Reading a minibinder's interface with QueH, side by side chain

Our target was the bacterial epoxyqueuosine reductase QueH, with this sequence: MNYQIELEKILSLLEKNIPIENRPKLLLHACCAPCSSYVLEFLASFFDITILYYNPNIFPDEEYKRRLEELKKFLPEFFPAKENSVKLVEDYYIPQEFYDAIKIKENPELAKEPEKGERCRRCYEFRLKRAFEFAKKNNFDYFCTTLSISPFKDSEKINQIGKELSECANGKPKWLFSDFKKKGGFLRSLELSKEFSLYRQQYCGCIFSAENSSKTHGQ

We started from this 94-residue minibinder: LSRKAAEYMGEKLRAIRALSRILREMGVPEYHQMSIRNVFEQVQEKRREVYRAYGDGSASARRKREKYDNFVNKAENLVDDAEGMIAFFKYKRQ

A model of the two together, with the target as the first chain:
């Protein structure tokens, strides 16, 4: 399935730049400023956007805080976010939620898996489930994630998880199909990172990704 | 320095090989190319050829077009990932 085409079908039914109170509400899960930058540039004129920062997977605490502080500084300086009154909500940072969700105790071999495997699928799933629950409780029309902008993440697994979650809902929230690396989105995020001098992480976020990254990046 | 260059070249070669496999599945003869964009253009051209040959509204023609749309989608995903990774490796050098 081409998820960019599916996104464009939905957007074709929406008006751009109408008053905020008349826009559909979108809950956007995000992990960092770079991954949010293009996504906001692309979507902010169509929706009333709230970003949910829910990332218990990020290790260590200092990296979690660094990414969060960067996002907090970025949003007021980024015209698409400021112009469209994009909101930010921080969820709790409880790393045990990540380890429980991926079932690392029961499956210690997952620690050595490369990116895009079952460990990562479970990591997408528990974060997207939290975003879905927040969106449902707060009457959002749509939910999605910035994660599909990364060439290091599995967009097919991400969209399948989002679809399955929305099928459990009575009409809303709906999963917003997306593949944000399409149409040069990842490349645009690199340009924006340079323009705003954004911190770009060297690994996805979890301790297992950090260990694999140091083995593959060299010095 | 050479490790980063090897990673960059490795991603390019892996993408070209994967795209060439898709071309083979589409019935296109084996091709020797060192450009991701050139191999991807051939994938797109084969789909255009199928659309010209099977352009009517019949169910069988529609299934044929959908099959080749799926080949192009797989190829596009490979290109997006590879070009993104290559661009990221170049960005880190800045």
């Amino acid at each position: 399935m081409n998820y960019q085409i599916e996104l464009e079908k939905i957007l074709s039914l929406l008006e751009k730049n109408i008053p905020i109170e008349n826009r559909p509400k979108l809950l956007l899960h995000a992990c960092c400023a770079p991954c949010s930058s293009y996504v906001l540039e692309f979507l902010a004129s169509f929706f009333d956007i709230t970003i949910l920062y829910y990332n218990p997977n990020i290790f260590p605490d200092e990296e979690y805080k660094r990414r969060l502080e960067e996002l907090k500084k970025f949003l007021p300086e980024f015209f698409p976010a400021k112009e469209n009154s994009v909101k930010l909500v921080e969820d709790y940072y409880i790393p045990q939620e990540f380890y429980d969700a991926i079932k690392i105790k029961e499956n210690p071999e997952l620690a050595k898996e490369p990116e895009k495997g079952e460990r990562c699928r479970r990591c997408y799933e528990f974060r997207l489930k939290r975003a879905f629950e927040f969106a449902k409780k707060n009457n959002f029309d749509y939910f999605c994630t910035t994660l599909s902008i990364s060439p290091f993440k599995d967009s097919e697994k991400i969209n399948q998880i989002g679809k399955e979650l929305s099928e459990c809902a009575n009409g809303k929230p709906k999963w917003l199909f997306s593949d944000f690396k399409k149409k040069g989105g990842f490349l645009r995020s690199l340009e924006l990172s340079k323009e705003f001098s954004l911190y770009r992480q060297q690994y996805c976020g979890c301790i297992f990704s950090a260990e694999n990254s140091s083995k593959t990046h060299g010095q | 320095l050479s490790r980063k260059a090897a990673e960059y070249m490795g991603e390019k070669l892996r993408a070209i090989r994967a795209l060439s496999r898709i071309l083979r599945e589409m019935g296109v003869p084996e091709y020797h190319q060192m450009s991701i964009r050139n191999v991807f253009e051939q994938v797109q051209e084969k789909r255009r050829e199928v659309y010209r040959a099977y352009g009517d509204g019949s169910a069988s023609a529609r299934r044929k077009r959908e099959k080749y749309d799926n080949f192009v989608n797989k190829a596009e995903n490979l290109v997006d990932d590879a070009e993104g990774m290559i661009a990221f490796f170049k960005y880190k050098r800045q």

Every structure and binding effect here was computed rather than measured, so any of them may be mistaken.

The binder initially met the site with its third helix. Near one end, its E76, N77, D80 and D81 faced the target's lysines K116, K181 and K182. Further along, its M85, F88 and Y91 lay across a more hydrophobic stretch of the target, formed by P151, F152, F186 and L190. A script chose the mutations, and each variant was built on the current lead and compared with it.

We begin with Q33M/G84N. Binder Q33, in the second helix, had no stable contact with the target, while G84, in the third, only grazed target P151 and F186. Set against the starting design, this variant had superior predicted binding, and it became the current lead.

N84 now packed against P151 and F186, plausibly filling space that glycine had left empty, while M33 stayed off the target. The binder also shifted, bringing its Y31 onto target E115, N212 and S213, and giving up some contacts with target N2, K181 and K182. With two mutations and a new pose, neither mutation could claim the gain alone.

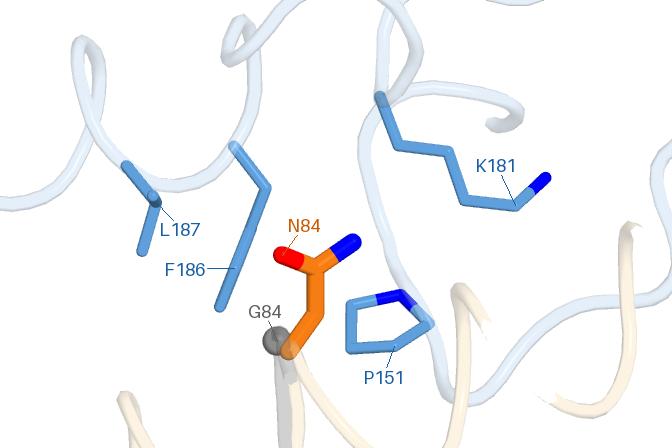
G84N beside target P151, K181, F186 and L187, with the old side chain in gray, the new one in orange and target residues in blue. Each close-up shows one of several predicted models, with close polar atoms joined by dashes; some don't hold up in repeat predictions, and the text doesn't count them.

Next came A87I, at a third-helix alanine that brushed target L187 and L190. Incorporating it was predicted to reduce affinity, so A87 stayed. Isoleucine might seem a natural partner for leucines, yet it touched them just as lightly as alanine had. The extra bulk bought no packing, though the contacts did not explain why it did harm.

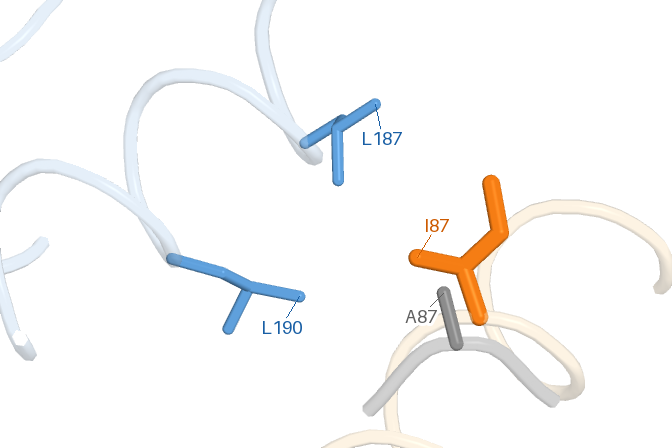
A87I near target L187 and L190.

M34R changed a second-helix methionine that made only glancing contact with target P114. Here the direction of predicted binding was upward, and R34 joined the current lead. The arginine packed on P114 and hydrogen-bonded to the backbone of target K112. Elsewhere, binder Y31 gained target S209, and binder K92 bonded to the backbone of target R200. Arginine probably suited this spot because its long stem could lie against proline while its tip donated a hydrogen bond.

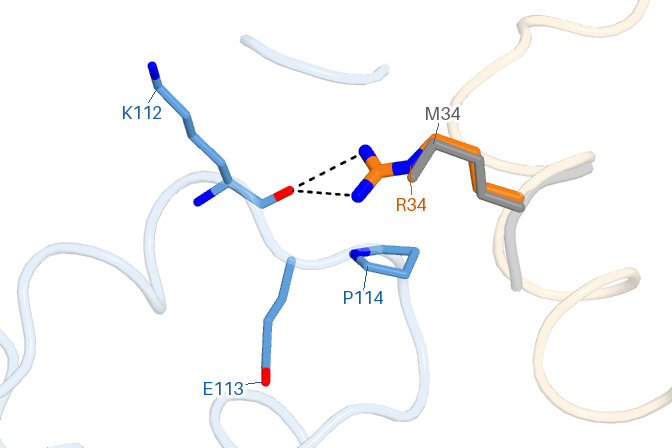
M34R with target K112, E113 and P114.

In A6R/K92M, the first-helix alanine had no lasting target contact, while the third-helix lysine held that bond to the R200 backbone. Compared with the current lead, the variant was computed to bind far better, and both mutations were carried forward.

M92 packed against target R200 and Q202, and neighboring binder Y91 gained a hydrogen bond to the backbone of target K194. R6 remained away from the interface. Methionine may have helped by offering a flexible, greasy surface and removing a positive charge beside an arginine, but A6R was never tested separately and may have contributed.

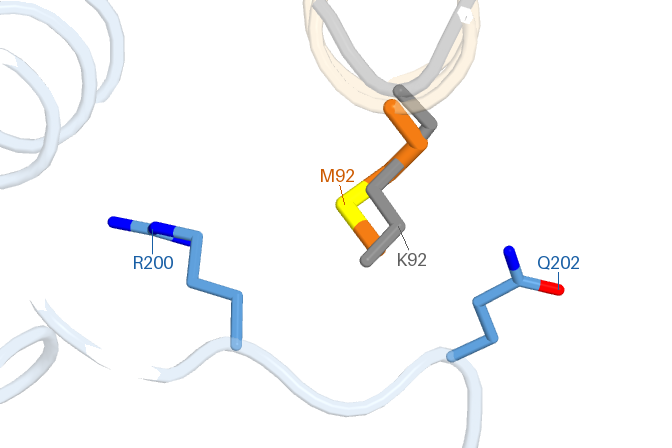
K92M with target R200 and Q202.

That brings us to Y31H/N84D. By now binder Y31 packed on target P114, E115, S209, N212 and S213, and hydrogen-bonded to E115 and R119. Binder N84 rested on P151 and F186. Together, these mutations were expected to weaken binding, and we kept neither.

H31 still reached E115, N212 and S213, but lost the hydrogen bonds and the packing on P114 and S209. D84 kept the contacts asparagine had made. The shorter ring at 31 was a likely culprit, although placing a charge against hydrophobic residues at 84 could also have been costly.

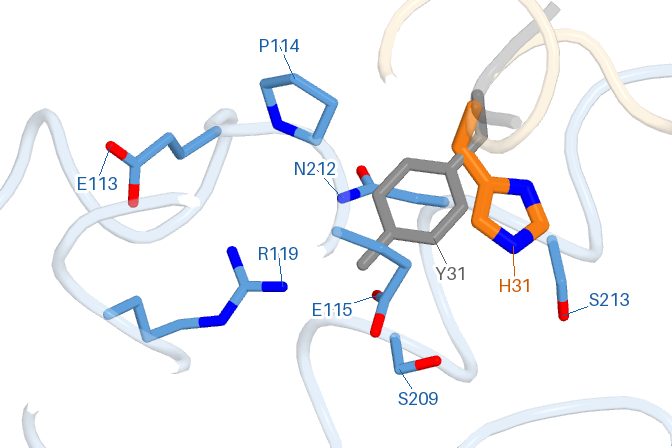
Y31H among target P114, E115, R119, S209, N212 and S213.

D80Y replaced a third-helix aspartate that formed a salt bridge with target K182. Predicted binding showed no real movement, and the current lead stood. Tyrosine packed against the same lysine, so perhaps a ring lying along its hydrocarbon stem made up for the lost charge pair.

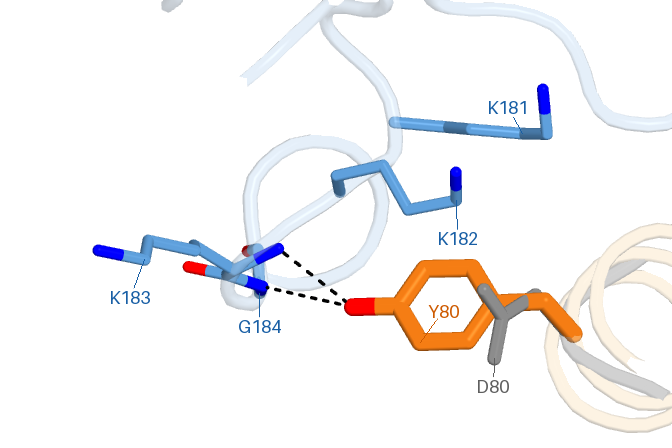
D80Y beside target K181 and K182.

Y91F removed the hydroxyl from a binder tyrosine that packed on target L190, K194 and R200 and bonded to the K194 backbone. In the model, its binding was about the same as the current lead's, which kept Y91. Phenylalanine held on to L190 and R200 while letting go of K194, suggesting that the hydrogen bond added little.

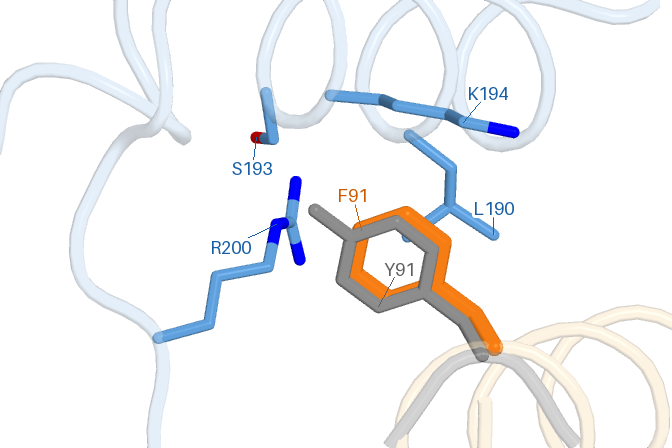
Y91F with target L190, K194 and R200.

Then came D81I. This binder aspartate formed salt bridges with target K116 and K181, and packed on P151 and K181. Introducing isoleucine was predicted to cut affinity sharply, and it was not adopted.

I81 made no steady contact at all. The pose shifted, and binder Y31, on another helix, lost its packing on P114 and its bonds to E115 and R119. A carboxylate between lysines apparently helped position the whole binder, something an uncharged side chain could not do. Notice the contrast with D80: adjacent aspartates, each in a salt bridge, mattered very differently.

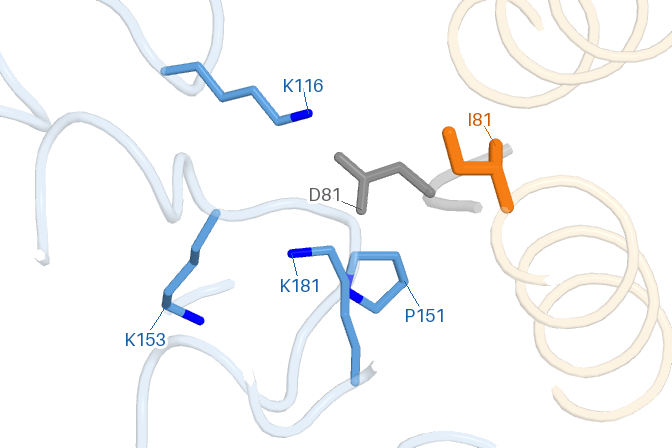
D81I with target K116, P151 and K181.

Y31F/F89M took the hydroxyl from binder Y31, with its network around target E115 and R119, and replaced third-helix F89, which packed on target F152. Computed binding went steeply downward, leaving the current lead unchanged.

Neither new residue kept a stable hold on the target. As the binder shifted, its H32 left F152 and its R34 left K112 and P114. Phenylalanine cannot make tyrosine's side-chain hydrogen bonds, which may have loosened the second helix, but the loss of the ring at 89 could also have been responsible.

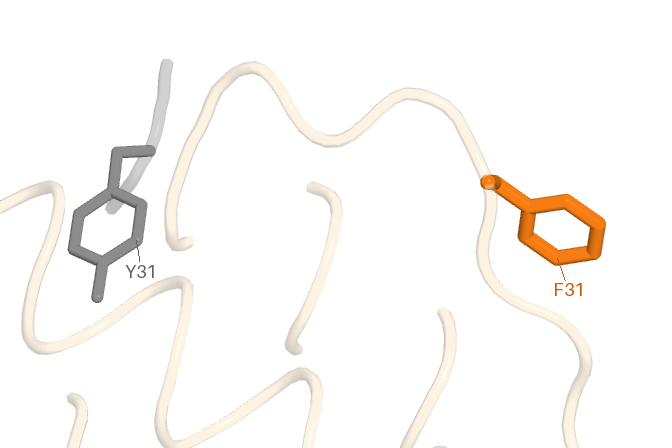
Y31F, with the old binder laid onto the new pose.

G27F/Y31M paired a mutation at a binder loop glycine, which had no regular target contact, with another replacement of the tyrosine lying against E115. This variant's modelled binding was far inferior to the current lead's, and it was set aside. No reliable pose emerged, so there were no new contacts to read. Methionine lacks both ring and hydroxyl, and replacing a glycine can strain a loop; either might have mattered.

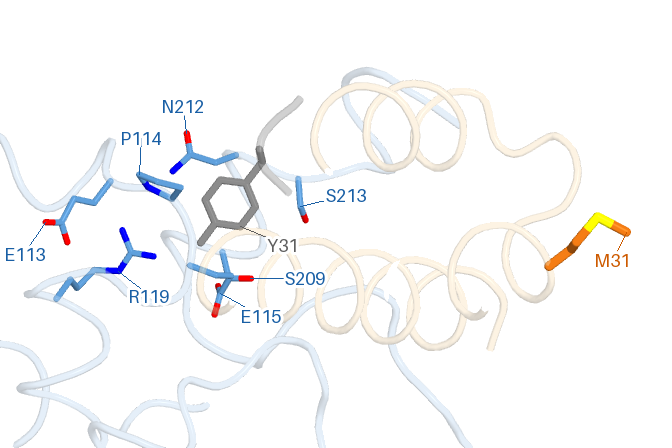
Y31M, laid onto the earlier design's pose, near target P114, E115, R119 and N212.

Y31S/Y91Q exchanged the binder's tyrosines at opposite sides of the site, one against target E115 and R119, the other against L190, K194 and R200. The pair was predicted to lower affinity greatly, and both tyrosines stayed.

S31 had no persistent contact, Q91 retained only L190, and binder M92 lost R200. Serine has a hydroxyl, but presumably lacked the reach to use it here. As in every variant at 31, a second mutation kept us from assigning the blame cleanly.

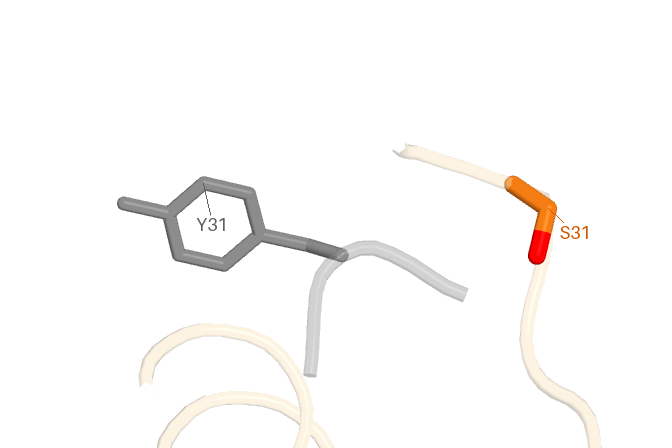
Y31S, with the old binder laid onto the new pose.

For F88Y/Y91H, recall that Y91 lay on L190, K194 and R200, while binder F88, a turn away, packed on target F152, F186 and Q202. The predicted effect on binding was essentially flat, so the current lead remained.

Y88 kept F152 and F186 and traded Q202 for a hydrogen bond to the backbone of target Q201. H91 touched only L190, and binder M92 lost Q202. Either both mutations were tolerated, or a gain at one offset a loss at the other.

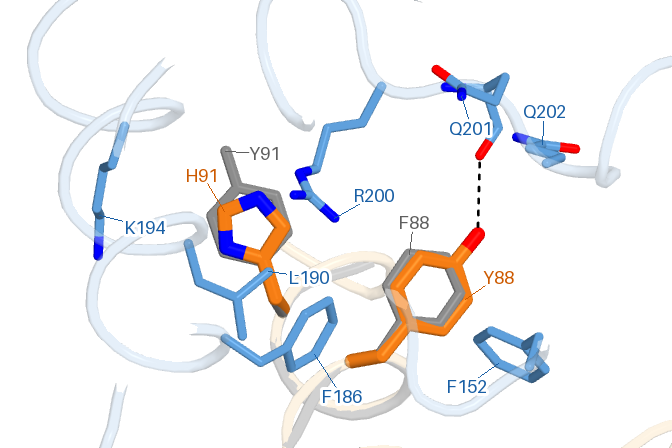
F88Y/Y91H with target F152, F186, L190, R200 and Q201.

K4R/F88Y combined the same mutation of the ring on F152, F186 and Q202 with one at a first-helix lysine lacking steady target contact. Its predicted binding was indistinguishable from the current lead's, and it was not taken forward. R4 stayed clear of the target, while Y88 again kept its aromatic partners and bonded to Q201. The added hydroxyl therefore seemed tolerated, without any clear benefit.

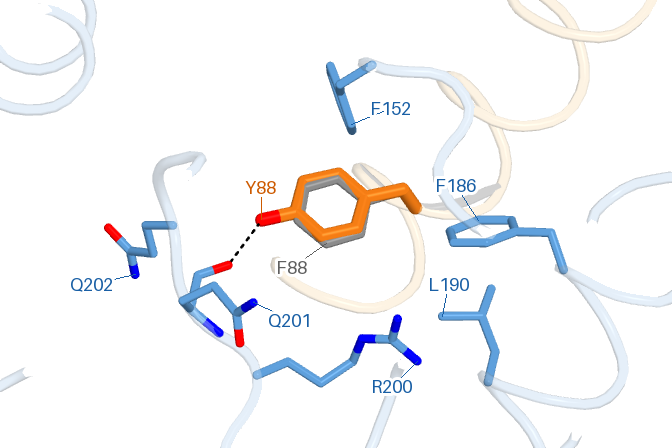
F88Y with target F152, F186, Q201 and Q202.

In S35D/D81Y, second-helix S35 had packed on target E115 and bonded to its backbone, while D81 had bridged K116 and K181. Making these changes was expected to reduce affinity severely, and neither was retained.

D35 lost its hold, and Y81 touched only P151. In the shifted pose, binder Y31 left P114 and E115 and picked up target T216. Losing the charge at 81 echoed D81I, though an aspartate near target E115 may have added repulsion.

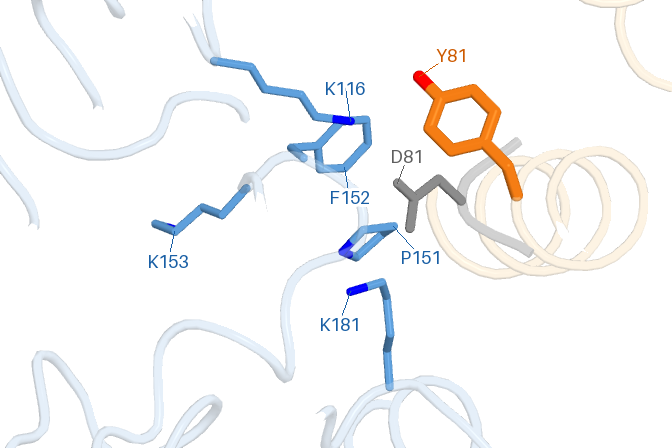
D81Y with target K116, P151 and K181.

F88I put a branched aliphatic side chain in place of the binder ring packed on target F152, F186 and Q202. Predicted binding dropped a long way, and F88 stayed. The variant had no trustworthy pose to inspect. Since tyrosine had been tolerated, the likely lesson was that this position needed a broad aromatic ring, and hydrophobicity alone was not enough.

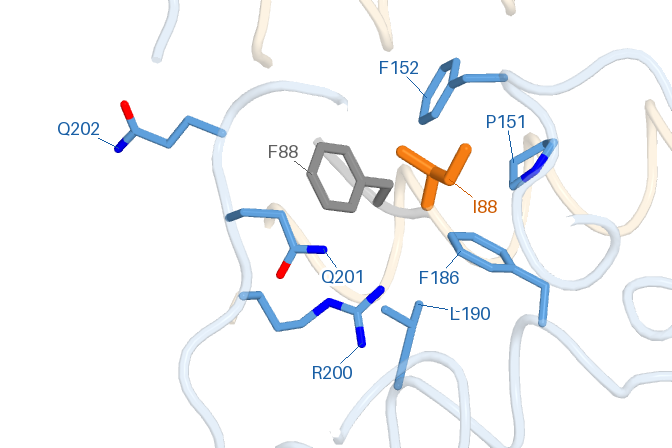
F88I with target P151, F152, F186 and Q202.

The best design overall thus carried A6R/Q33M/M34R/G84N/K92M. It had a confidently modelled interface and was predicted to bind far better than the start.

Its sequence was: LSRKAREYMGEKLRAIRALSRILREMGVPEYHMRSIRNVFEQVQEKRREVYRAYGDGSASARRKREKYDNFVNKAENLVDDAENMIAFFKYMRQ

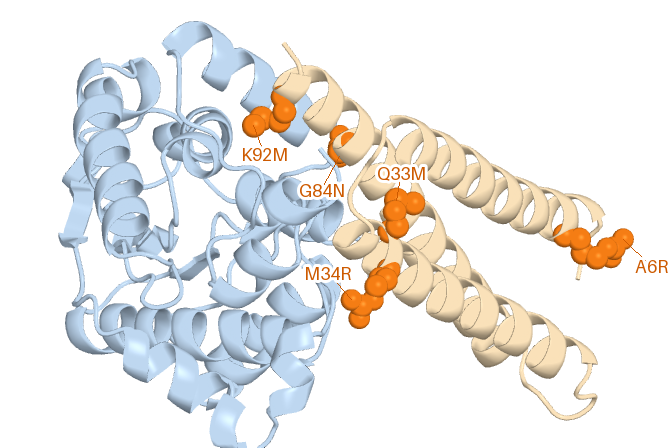
The whole final complex, with the target in pale blue, the binder in pale orange and side chains that differ from the start as orange spheres.

So what did this target want? On the binder's third helix, the predictions favored aspartate at 81 between target K116 and K181, and phenylalanine or tyrosine at 88 against F152 and F186. On the second helix, they favored arginine at 34, reaching the K112 backbone, and tyrosine at 31, bonding to E115 and R119. The evidence for Y31 came from paired mutations, as did that for keeping S35 and F89 and for choosing N84 and M92.

Binder position 80 accepted tyrosine, and 91 accepted phenylalanine or, alongside Y88, histidine. The predictions argued against removing the charge at 81, swapping the ring at 88 for isoleucine, enlarging A87 to isoleucine, or giving up either the reach or the hydroxyl of Y31.